The target is a diguanylate cyclase from Pseudoalteromonas phenolica.

Target sequence: MGDMVIKQFAILMKQCAREQDLVCRSGGEEFLIFLPNIECDVAFKIAERLRKNIAAHDFGMVGHVTTSIGIARWPDVSDDIDTVLKQADRALYSAKEAGRNRTHLIEAC

Starting minibinder sequence: DDDEIDEIIEAIARGNPEDAEAVAKAFLSNLKSAAEGGDADEIIKRLKRFLKKIKKLKDEELRRELLNSISAYIIKIDI

This is the structural model for those sequences.
Amino acid sequence: MGDMVIKQFAILMKQCAREQDLVCRSGGEEFLIFLPNIECDVAFKIAERLRKNIAAHDFGMVGHVTTSIGIARWPDVSDDIDTVLKQADRALYSAKEAGRNRTHLIEAC
Amino acid sequence: DDDEIDEIIEAIARGNPEDAEAVAKAFLSNLKSAAEGGDADEIIKRLKRFLKKIKKLKDEELRRELLNSISAYIIKIDI
Repeated sequence: MGDMVIKQFAILMKQCAREQDLVCRSGGEEFLIFLPNIECDVAFKIAERLRKNIAAHDFGMVGHVTTSIGIARWPDVSDDIDTVLKQADRALYSAKEAGRNRTHLIEAC
Repeated sequence: DDDEIDEIIEAIARGNPEDAEAVAKAFLSNLKSAAEGGDADEIIKRLKRFLKKIKKLKDEELRRELLNSISAYIIKIDI
């Protein structure tokens, strides 16, 4: 995935995120977004809006791509951020196994 | 920068309930500046430092309030 596509992802993510949200790259074609001070149903709506906007976007030579999204809450259940990141990874993997292009939460709202 | 992080750590350690909102705003602002650099590892590293100090607070209500102020959903996105 080229630099142009990554820049377009960043733009799309920032368009869906609030000013207080933290958008960062965790490696390769993987991103992390922290949504502070937010309710579960709103976090899910933001993720769904992002997923749908990315799927609808024409990335030029690459064409259209889809994303899978995993969501976990931090630090409600655990003091250990690494544990919550693993939970988000598990939700992401679950979304991929379910057929990709979807959003899964580790814990339902 | 390290000086800002140290100031935030010191403010957490003081444990003043009157400062809770200001302390929460300060560390969230510090995390946002790290996010502009685009490195998840730096954000996670700073979060761990702040959480370590918050967890040591004896005032259970203040500790819970500061933890709740960073109550967040973590979204992982992969193509």

All structures and binding outcomes here are computed predictions, not measurements.

## Step 1: Ser71 and Ile79

Evaluating methionine in place of the binder's Ser71 and lysine in place of its Ile79 suggests unchanged predicted binding. Met71 trades a backbone hydrogen bond with target Asn37 for contact with target Trp74. At the binder's tip, Lys79 leaves the target's nonpolar Met1 and Phe9 and forms a salt bridge with its Glu29. Gains and losses may cancel, and the starting design remains the current lead.

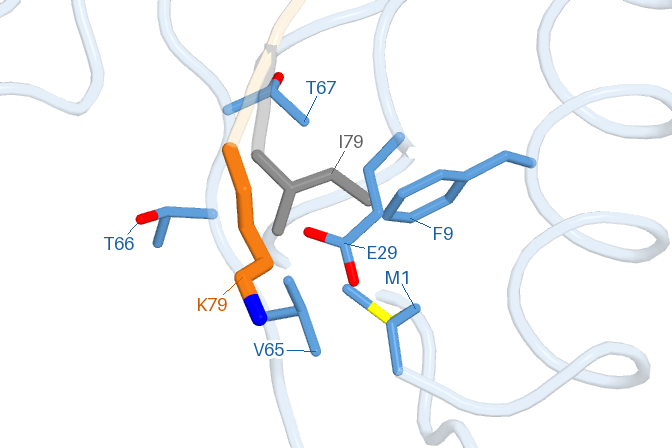
Lysine (orange) in place of Ile79 (gray), with target residues including Met1, Phe9 and Glu29 in blue. The close-ups each come from a single predicted structure, whose polar contacts are dashed; the discussion ignores those that don't recur across predictions.

## Step 2: Asp78

With valine in place of Asp78, in the binder's strand, predicted affinity stays where it was. Aspartate forms a salt bridge with target Lys96 but sits near the like charge of target Glu30. Valine removes both attraction and repulsion while still touching target Leu92, plausibly an even trade. The replacement is not kept.

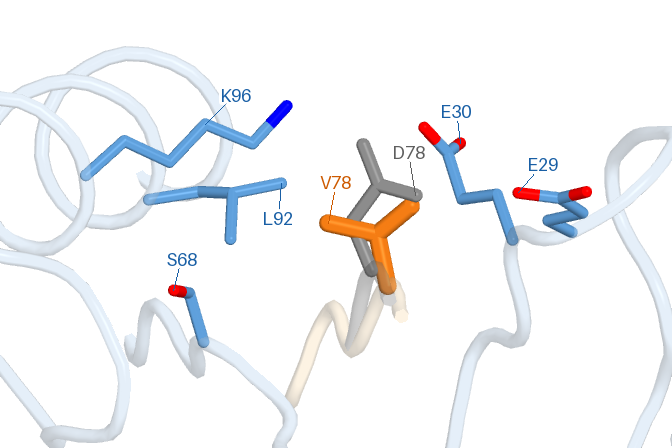
Valine in place of Asp78, with target Glu30, Leu92 and Lys96.

## Step 3: Ile79

The model suggests that asparagine in place of binder Ile79 does not affect recognition of the target. Contacts with target Met1, Phe9 and Glu29 give way to a hydrogen bond to the backbone of target Thr66. This terminal position seems to accept polar and nonpolar side chains alike. Ile79 stays.

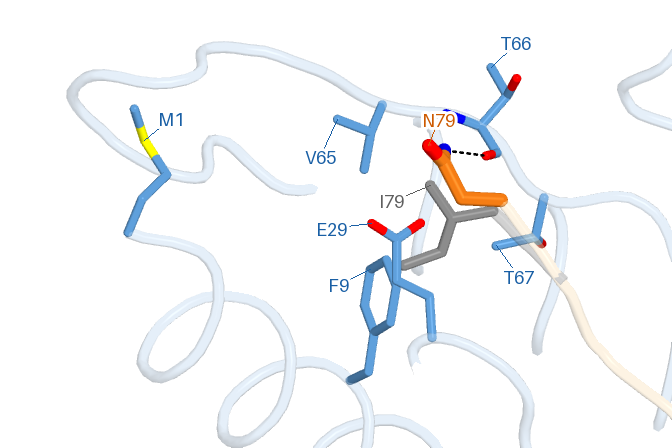
Asparagine in place of Ile79, with target Met1, Phe9, Glu29 and Thr66.

## Step 4: Ala72

With isoleucine in place of Ala72, the binder is predicted to hold the target just as tightly. At the start of the strand, alanine touches target Pro36, and isoleucine also reaches target Phe34 and Trp74. Elsewhere, binder Gly38 and Ala40 lose their backbone hydrogen bonds to target Arg25, which may offset the added packing. The current lead stands.

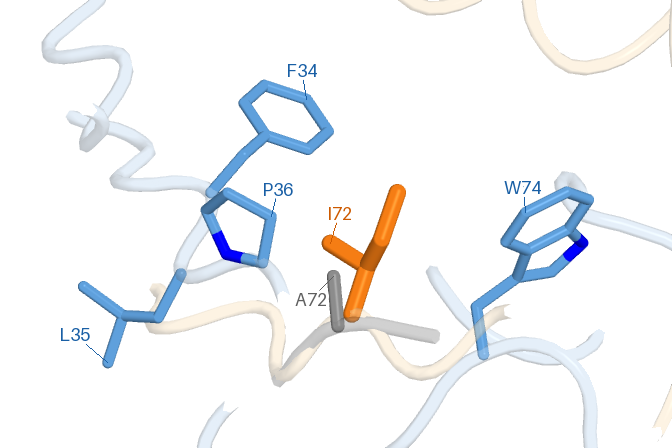
Isoleucine in place of Ala72, with target Phe34, Pro36 and Trp74.

## Step 5: Ile75 and Lys76

Modelling leucine in place of both Ile75 and Lys76 in the binder's strand suggests unchanged binding. Leu75 keeps the contacts with target Leu35, Ala47 and Ile71 and adds Ile33 and Ile69. Leu76, being uncharged, gives up salt bridges to target Glu30 and Asp89. Broader packing might compensate for the lost charge pairs, but the two effects cannot be separated. The pair is set aside.

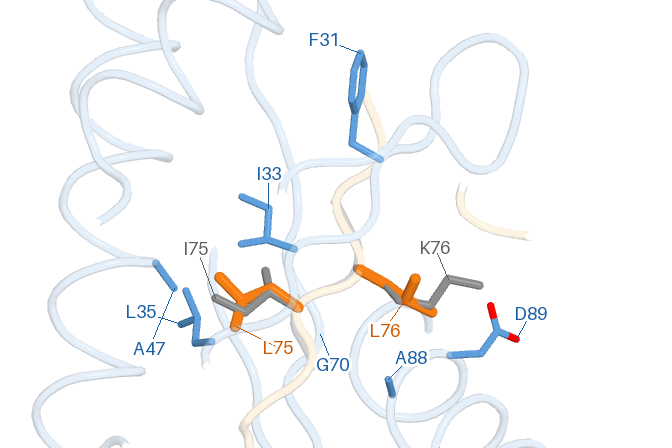
Leucine in place of both Ile75 and Lys76, with target Ile33, Leu35, Ala88 and Asp89.

## Step 6: Ala40

With glutamate in place of Ala40, in the binder's third helix, computed affinity holds steady. Alanine rests against target Cys24 and Ser26, whereas glutamate hydrogen-bonds to Ser26 and touches target Leu32. The backbone bonds from binder positions 38 and 40 to target Arg25 disappear, so they seem replaceable. Ala40 is retained.

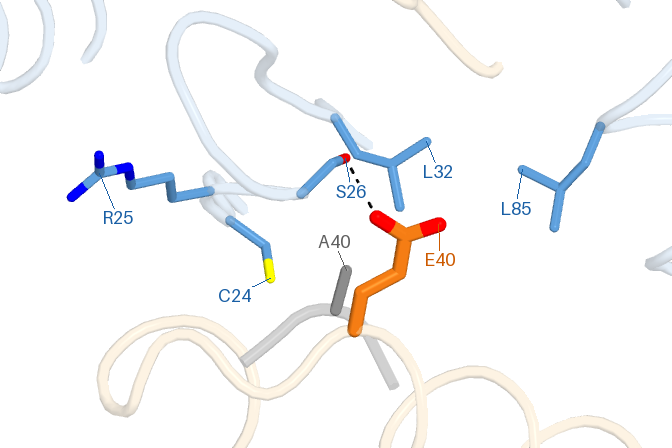
Glutamate in place of Ala40, with target Cys24, Arg25, Ser26 and Leu32.

## Step 7: Ala40 and Ile79

The model suggests that glycine in place of binder Ala40, together with leucine in place of Ile79, hinders recognition of the target. Gly40 only grazes target Cys24 and Arg25, and both backbone bonds to Arg25 go. Leu79 still meets target Met1 and Phe9. Glycine offers no side chain in return and tends to loosen helices, making it the likelier cause, though it is not tested alone. Both replacements are dropped.

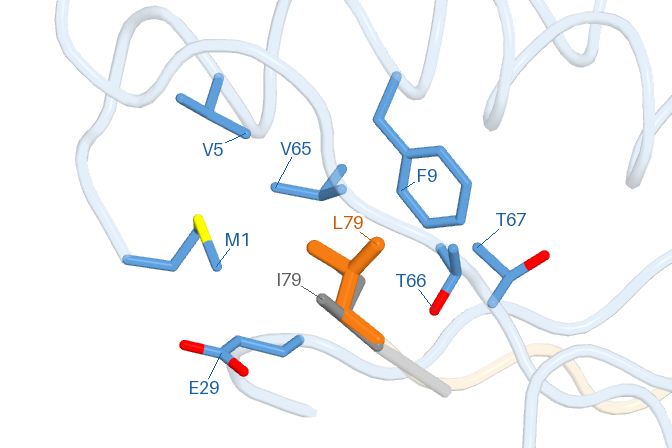
Leucine in place of Ile79, with target Met1, Phe9 and Thr67.

## Step 8: Ser69 and Ile75

With leucine in place of both Ser69 and Ile75, the binder is predicted to grip the target more tightly. Ser69, in the fourth helix, has no lasting target contact, while Leu69 hydrogen-bonds through its backbone to target Asn37. Leu75 again adds target Ile33 and Ile69 to its hydrophobic neighbours, this time with the salt bridges of binder Lys76 intact. Either replacement or both could account for the gain, and both pass into the current lead.

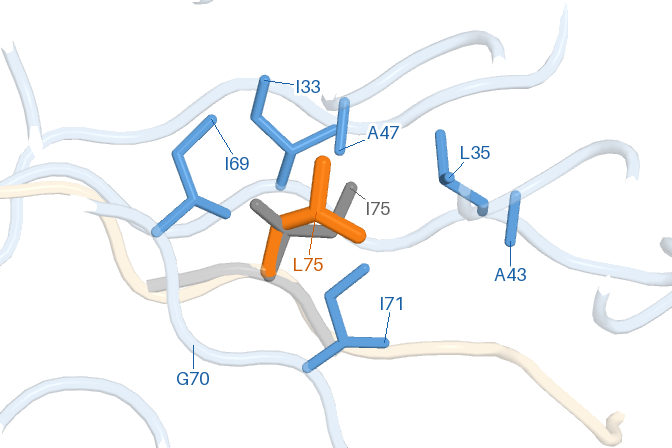
Leucine in place of Ile75, with target Ile33, Leu35, Ala47, Ile69 and Ile71.

## Step 9: Ala40 and Ile77

Evaluating threonine in place of binder Ala40 and histidine in place of Ile77 points to much poorer predicted binding. Ile77 lies among the target's Met13, Ile33, Leu50 and Ile69. Histidine stays in that pocket, where burying its polar ring is probably costly, and neighbouring binder Asp78 loses its backbone bond to target Ser68. The bonds to target Arg25 also go, so Thr40 may share the blame. Neither replacement is kept.

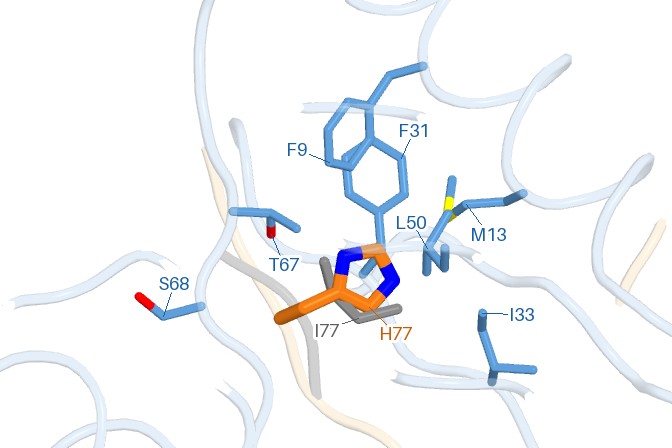
Histidine in place of Ile77, with target Phe9, Met13, Phe31, Ile33 and Leu50.

## Step 10: Leu47

With phenylalanine in place of Leu47, in the binder's third helix, expected affinity is about the same. In the current lead, leucine touches target Ile81, and the larger ring also reaches target Phe34 and Trp74. The contacts do not explain why this extra aromatic packing brings no gain. Leu47 stays.

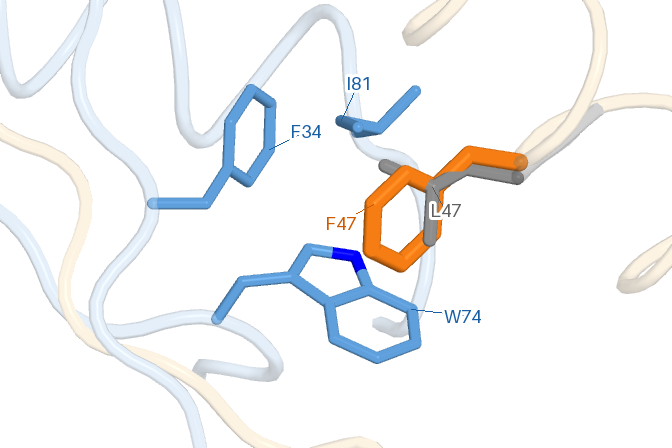
Phenylalanine in place of Leu47, with target Phe34, Trp74 and Ile81.

## Step 11: Ala40 and Ala72

The model suggests that glutamine in place of binder Ala40, with arginine in place of Ala72, weakens recognition of the target. Gln40 loses contact with target Cys24 and the backbone bond to target Arg25. Arg72 gains a backbone bond to target Leu35, but leaves target Pro36 and brings a positive charge near target Arg73. Repulsion is a plausible contributor, although neither replacement is tested alone. Both are discarded.

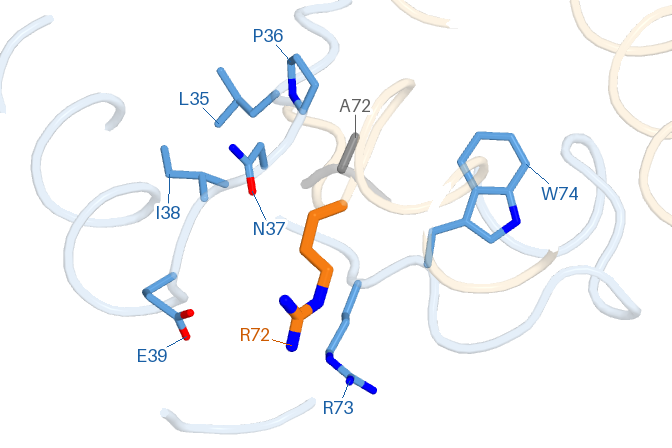
Arginine in place of Ala72, with target Leu35, Pro36, Arg73 and Trp74.

## Step 12: Leu67 and Lys76

With lysine in place of Leu67 and arginine in place of Lys76, the modelled binder appears to bind just as tightly. Leu67, in the fourth helix, only brushes target Pro75, while lysine forms a salt bridge with target Asp79. Arg76 preserves the bridges to target Glu30 and Asp89. The new charge pair may add little because water competes for both partners. The current lead is unchanged.

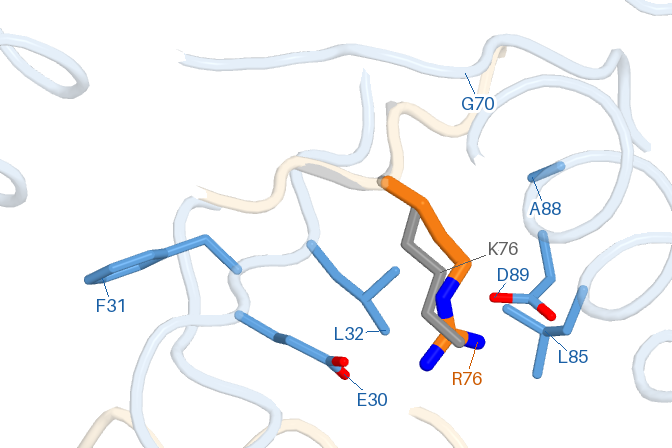
Arginine in place of Lys76, with target Glu30, Leu32, Ala88 and Asp89.

## Step 13: Ile77

Modelling valine in place of binder Ile77 suggests no change in binding. The shorter side chain no longer reaches target Leu50, but keeps target Met13, Ile33, Thr67 and Ile69 as neighbours, and the backbone bond to target Phe31 survives. The pocket seems to tolerate a slightly smaller nonpolar occupant. Ile77 is retained.

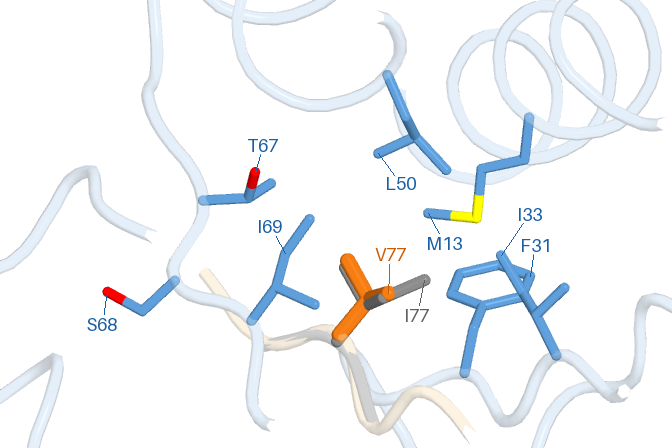
Valine in place of Ile77, with target Met13, Ile33, Leu50 and Ile69.

## Step 14: Ala35 and Ala40

With proline in place of Ala35 and leucine in place of Ala40, the binder's predicted affinity falls. Binder positions 31 and 35 both lose contact with target Leu22, as might happen if proline distorts the second helix. Leu40 still touches target Ser26 and Leu32 but leaves Cys24, and the backbone bonds to target Arg25 are lost. Either replacement could be responsible, and neither is kept.

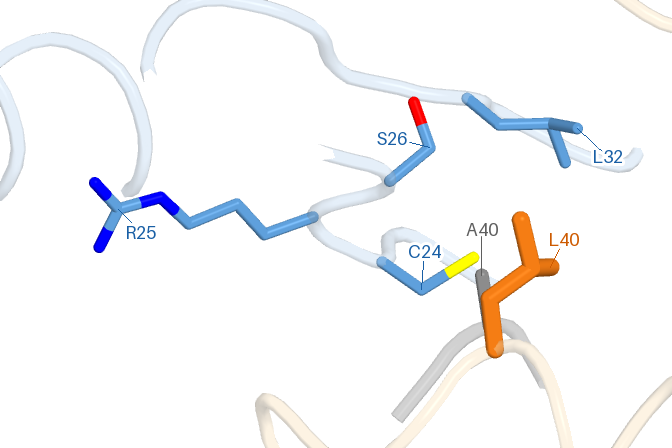
Leucine in place of Ala40, with target Cys24, Arg25, Ser26 and Leu32.

## Step 15: Ala72

The model suggests that methionine in place of binder Ala72 enhances recognition of the target. Methionine keeps alanine's contact with target Pro36 and its backbone bond to target Trp74, and adds packing against target Phe34 and Trp74. Isoleucine reaches the same residues in step 4, on an earlier lead, without benefit. The flexible, unbranched methionine may fit more easily, and here binder Gly38 keeps its bond to target Arg25. Met72 joins the current lead.

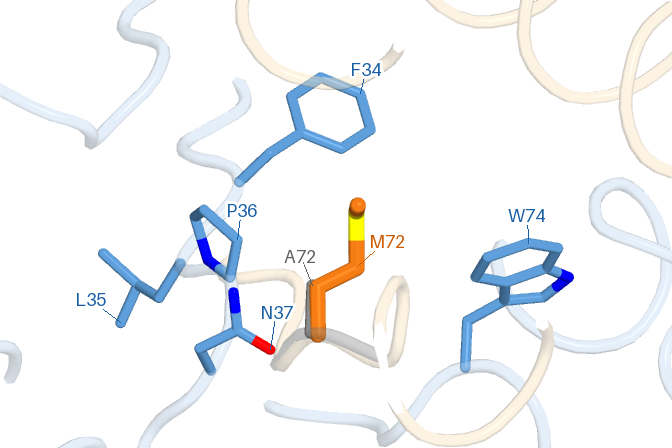
Methionine in place of Ala72, with target Phe34, Pro36 and Trp74.

## Step 16: Ile43 and Asp78

With valine in place of Ile43 and serine in place of Asp78, the binder is expected to bind about as tightly. Val43, in the third helix, keeps target Phe34 but falls short of target Leu22. Ser78 avoids the like charge of target Glu30 and exchanges the salt bridge with target Lys96 for a hydrogen bond, perhaps another even trade. Neither replacement is adopted.

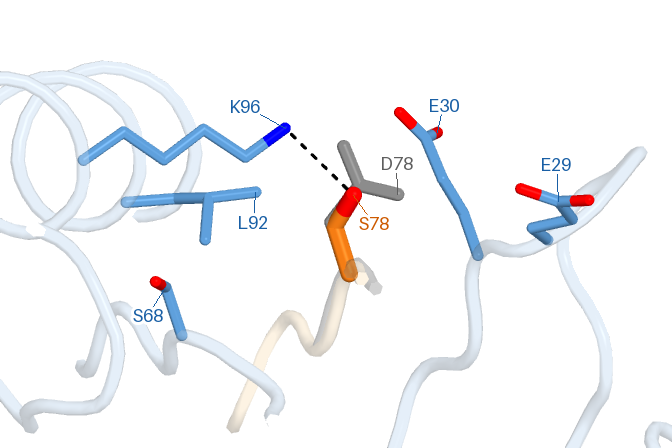
Serine in place of Asp78, with target Glu30, Leu92 and Lys96.

## Step 17: Ser71 and Asp78

Evaluating glutamate in place of binder Ser71 and serine in place of Asp78 suggests unchanged predicted binding. Glu71, in the loop before the strand, keeps the backbone bond to target Asn37 and adds a salt bridge to target Arg73. Ser78 behaves as in the previous step. Once more, a design with a new charge pair shows no net benefit, and the current lead stands.

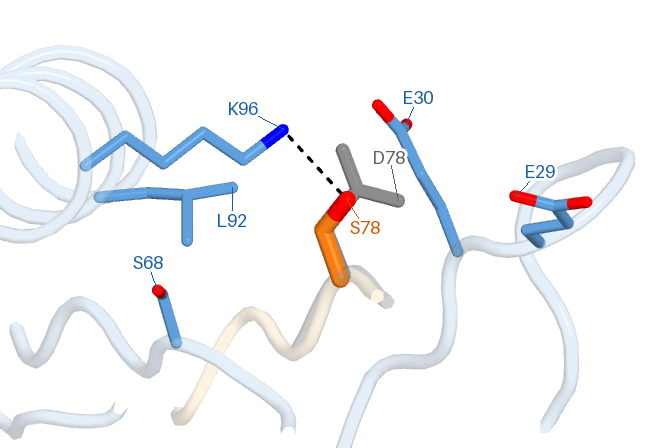
Serine in place of Asp78, with target Glu29, Glu30, Ser68, Leu92 and Lys96.

## Step 18: Leu51

With isoleucine in place of Leu51, in the binder's third helix, computed affinity stays level. Both side chains lie against target Trp74 and Asp79, so the position of the branch seems to matter little here. Leu51 stays.

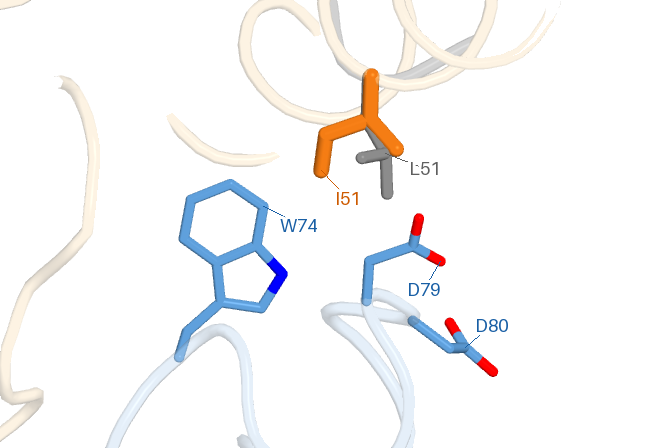
Isoleucine in place of Leu51, with target Trp74, Asp79 and Asp80.

## The resulting design

The best design overall comes from step 15 and is predicted to bind better than the start. It carries leucine in place of Ser69, methionine in place of Ala72 and leucine in place of Ile75.

Final sequence: DDDEIDEIIEAIARGNPEDAEAVAKAFLSNLKSAAEGGDADEIIKRLKRFLKKIKKLKDEELRRELLNLISMYILKIDI

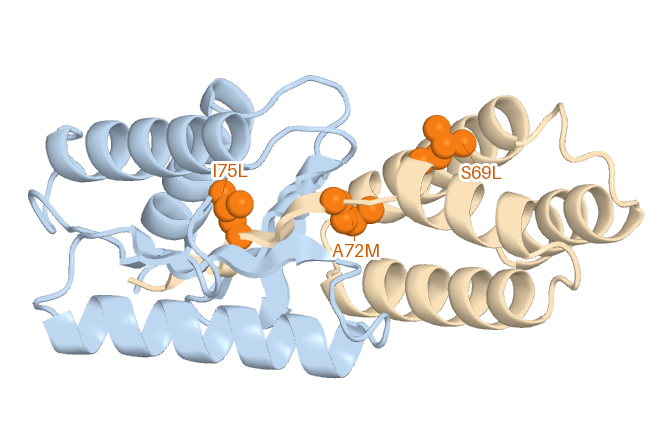
The final complex, with the target in pale blue, the binder in pale orange and the side chains that differ from the start as orange spheres.

## What this target wants

The predictions favor a binder strand, residues 72 to 78, that forms backbone hydrogen bonds with target strands on both sides and presents mostly hydrophobic side chains. Methionine at binder position 72, against target Phe34, Pro36 and Trp74, is the only replacement that helps alone. Leucines at 69 and 75 are favored as a pair, and position 77 suits isoleucine or valine. Binder Tyr73 and Ile74 also pack into the target but are never varied. Lysine or arginine at 76 complements target Glu30 and Asp89, although losing that charge is tolerated alongside Leu75.

The binder's helices cover target Leu22, Phe34, Trp74 and Ile81 with nonpolar side chains, and conservative replacements at binder positions 43, 47 and 51 change little. Positions 71, 78 and 79 accept varied chemistry, and designs with added salt bridges show no predicted gain.

The predictions disfavor designs with histidine in the pocket at binder position 77, arginine at 72 or proline at 35. Each of these also carries a replacement of Ala40, as does every design that fares worse, so the individual causes remain inferences. Glutamate alone is tolerated at position 40, but nothing tried there improves on alanine.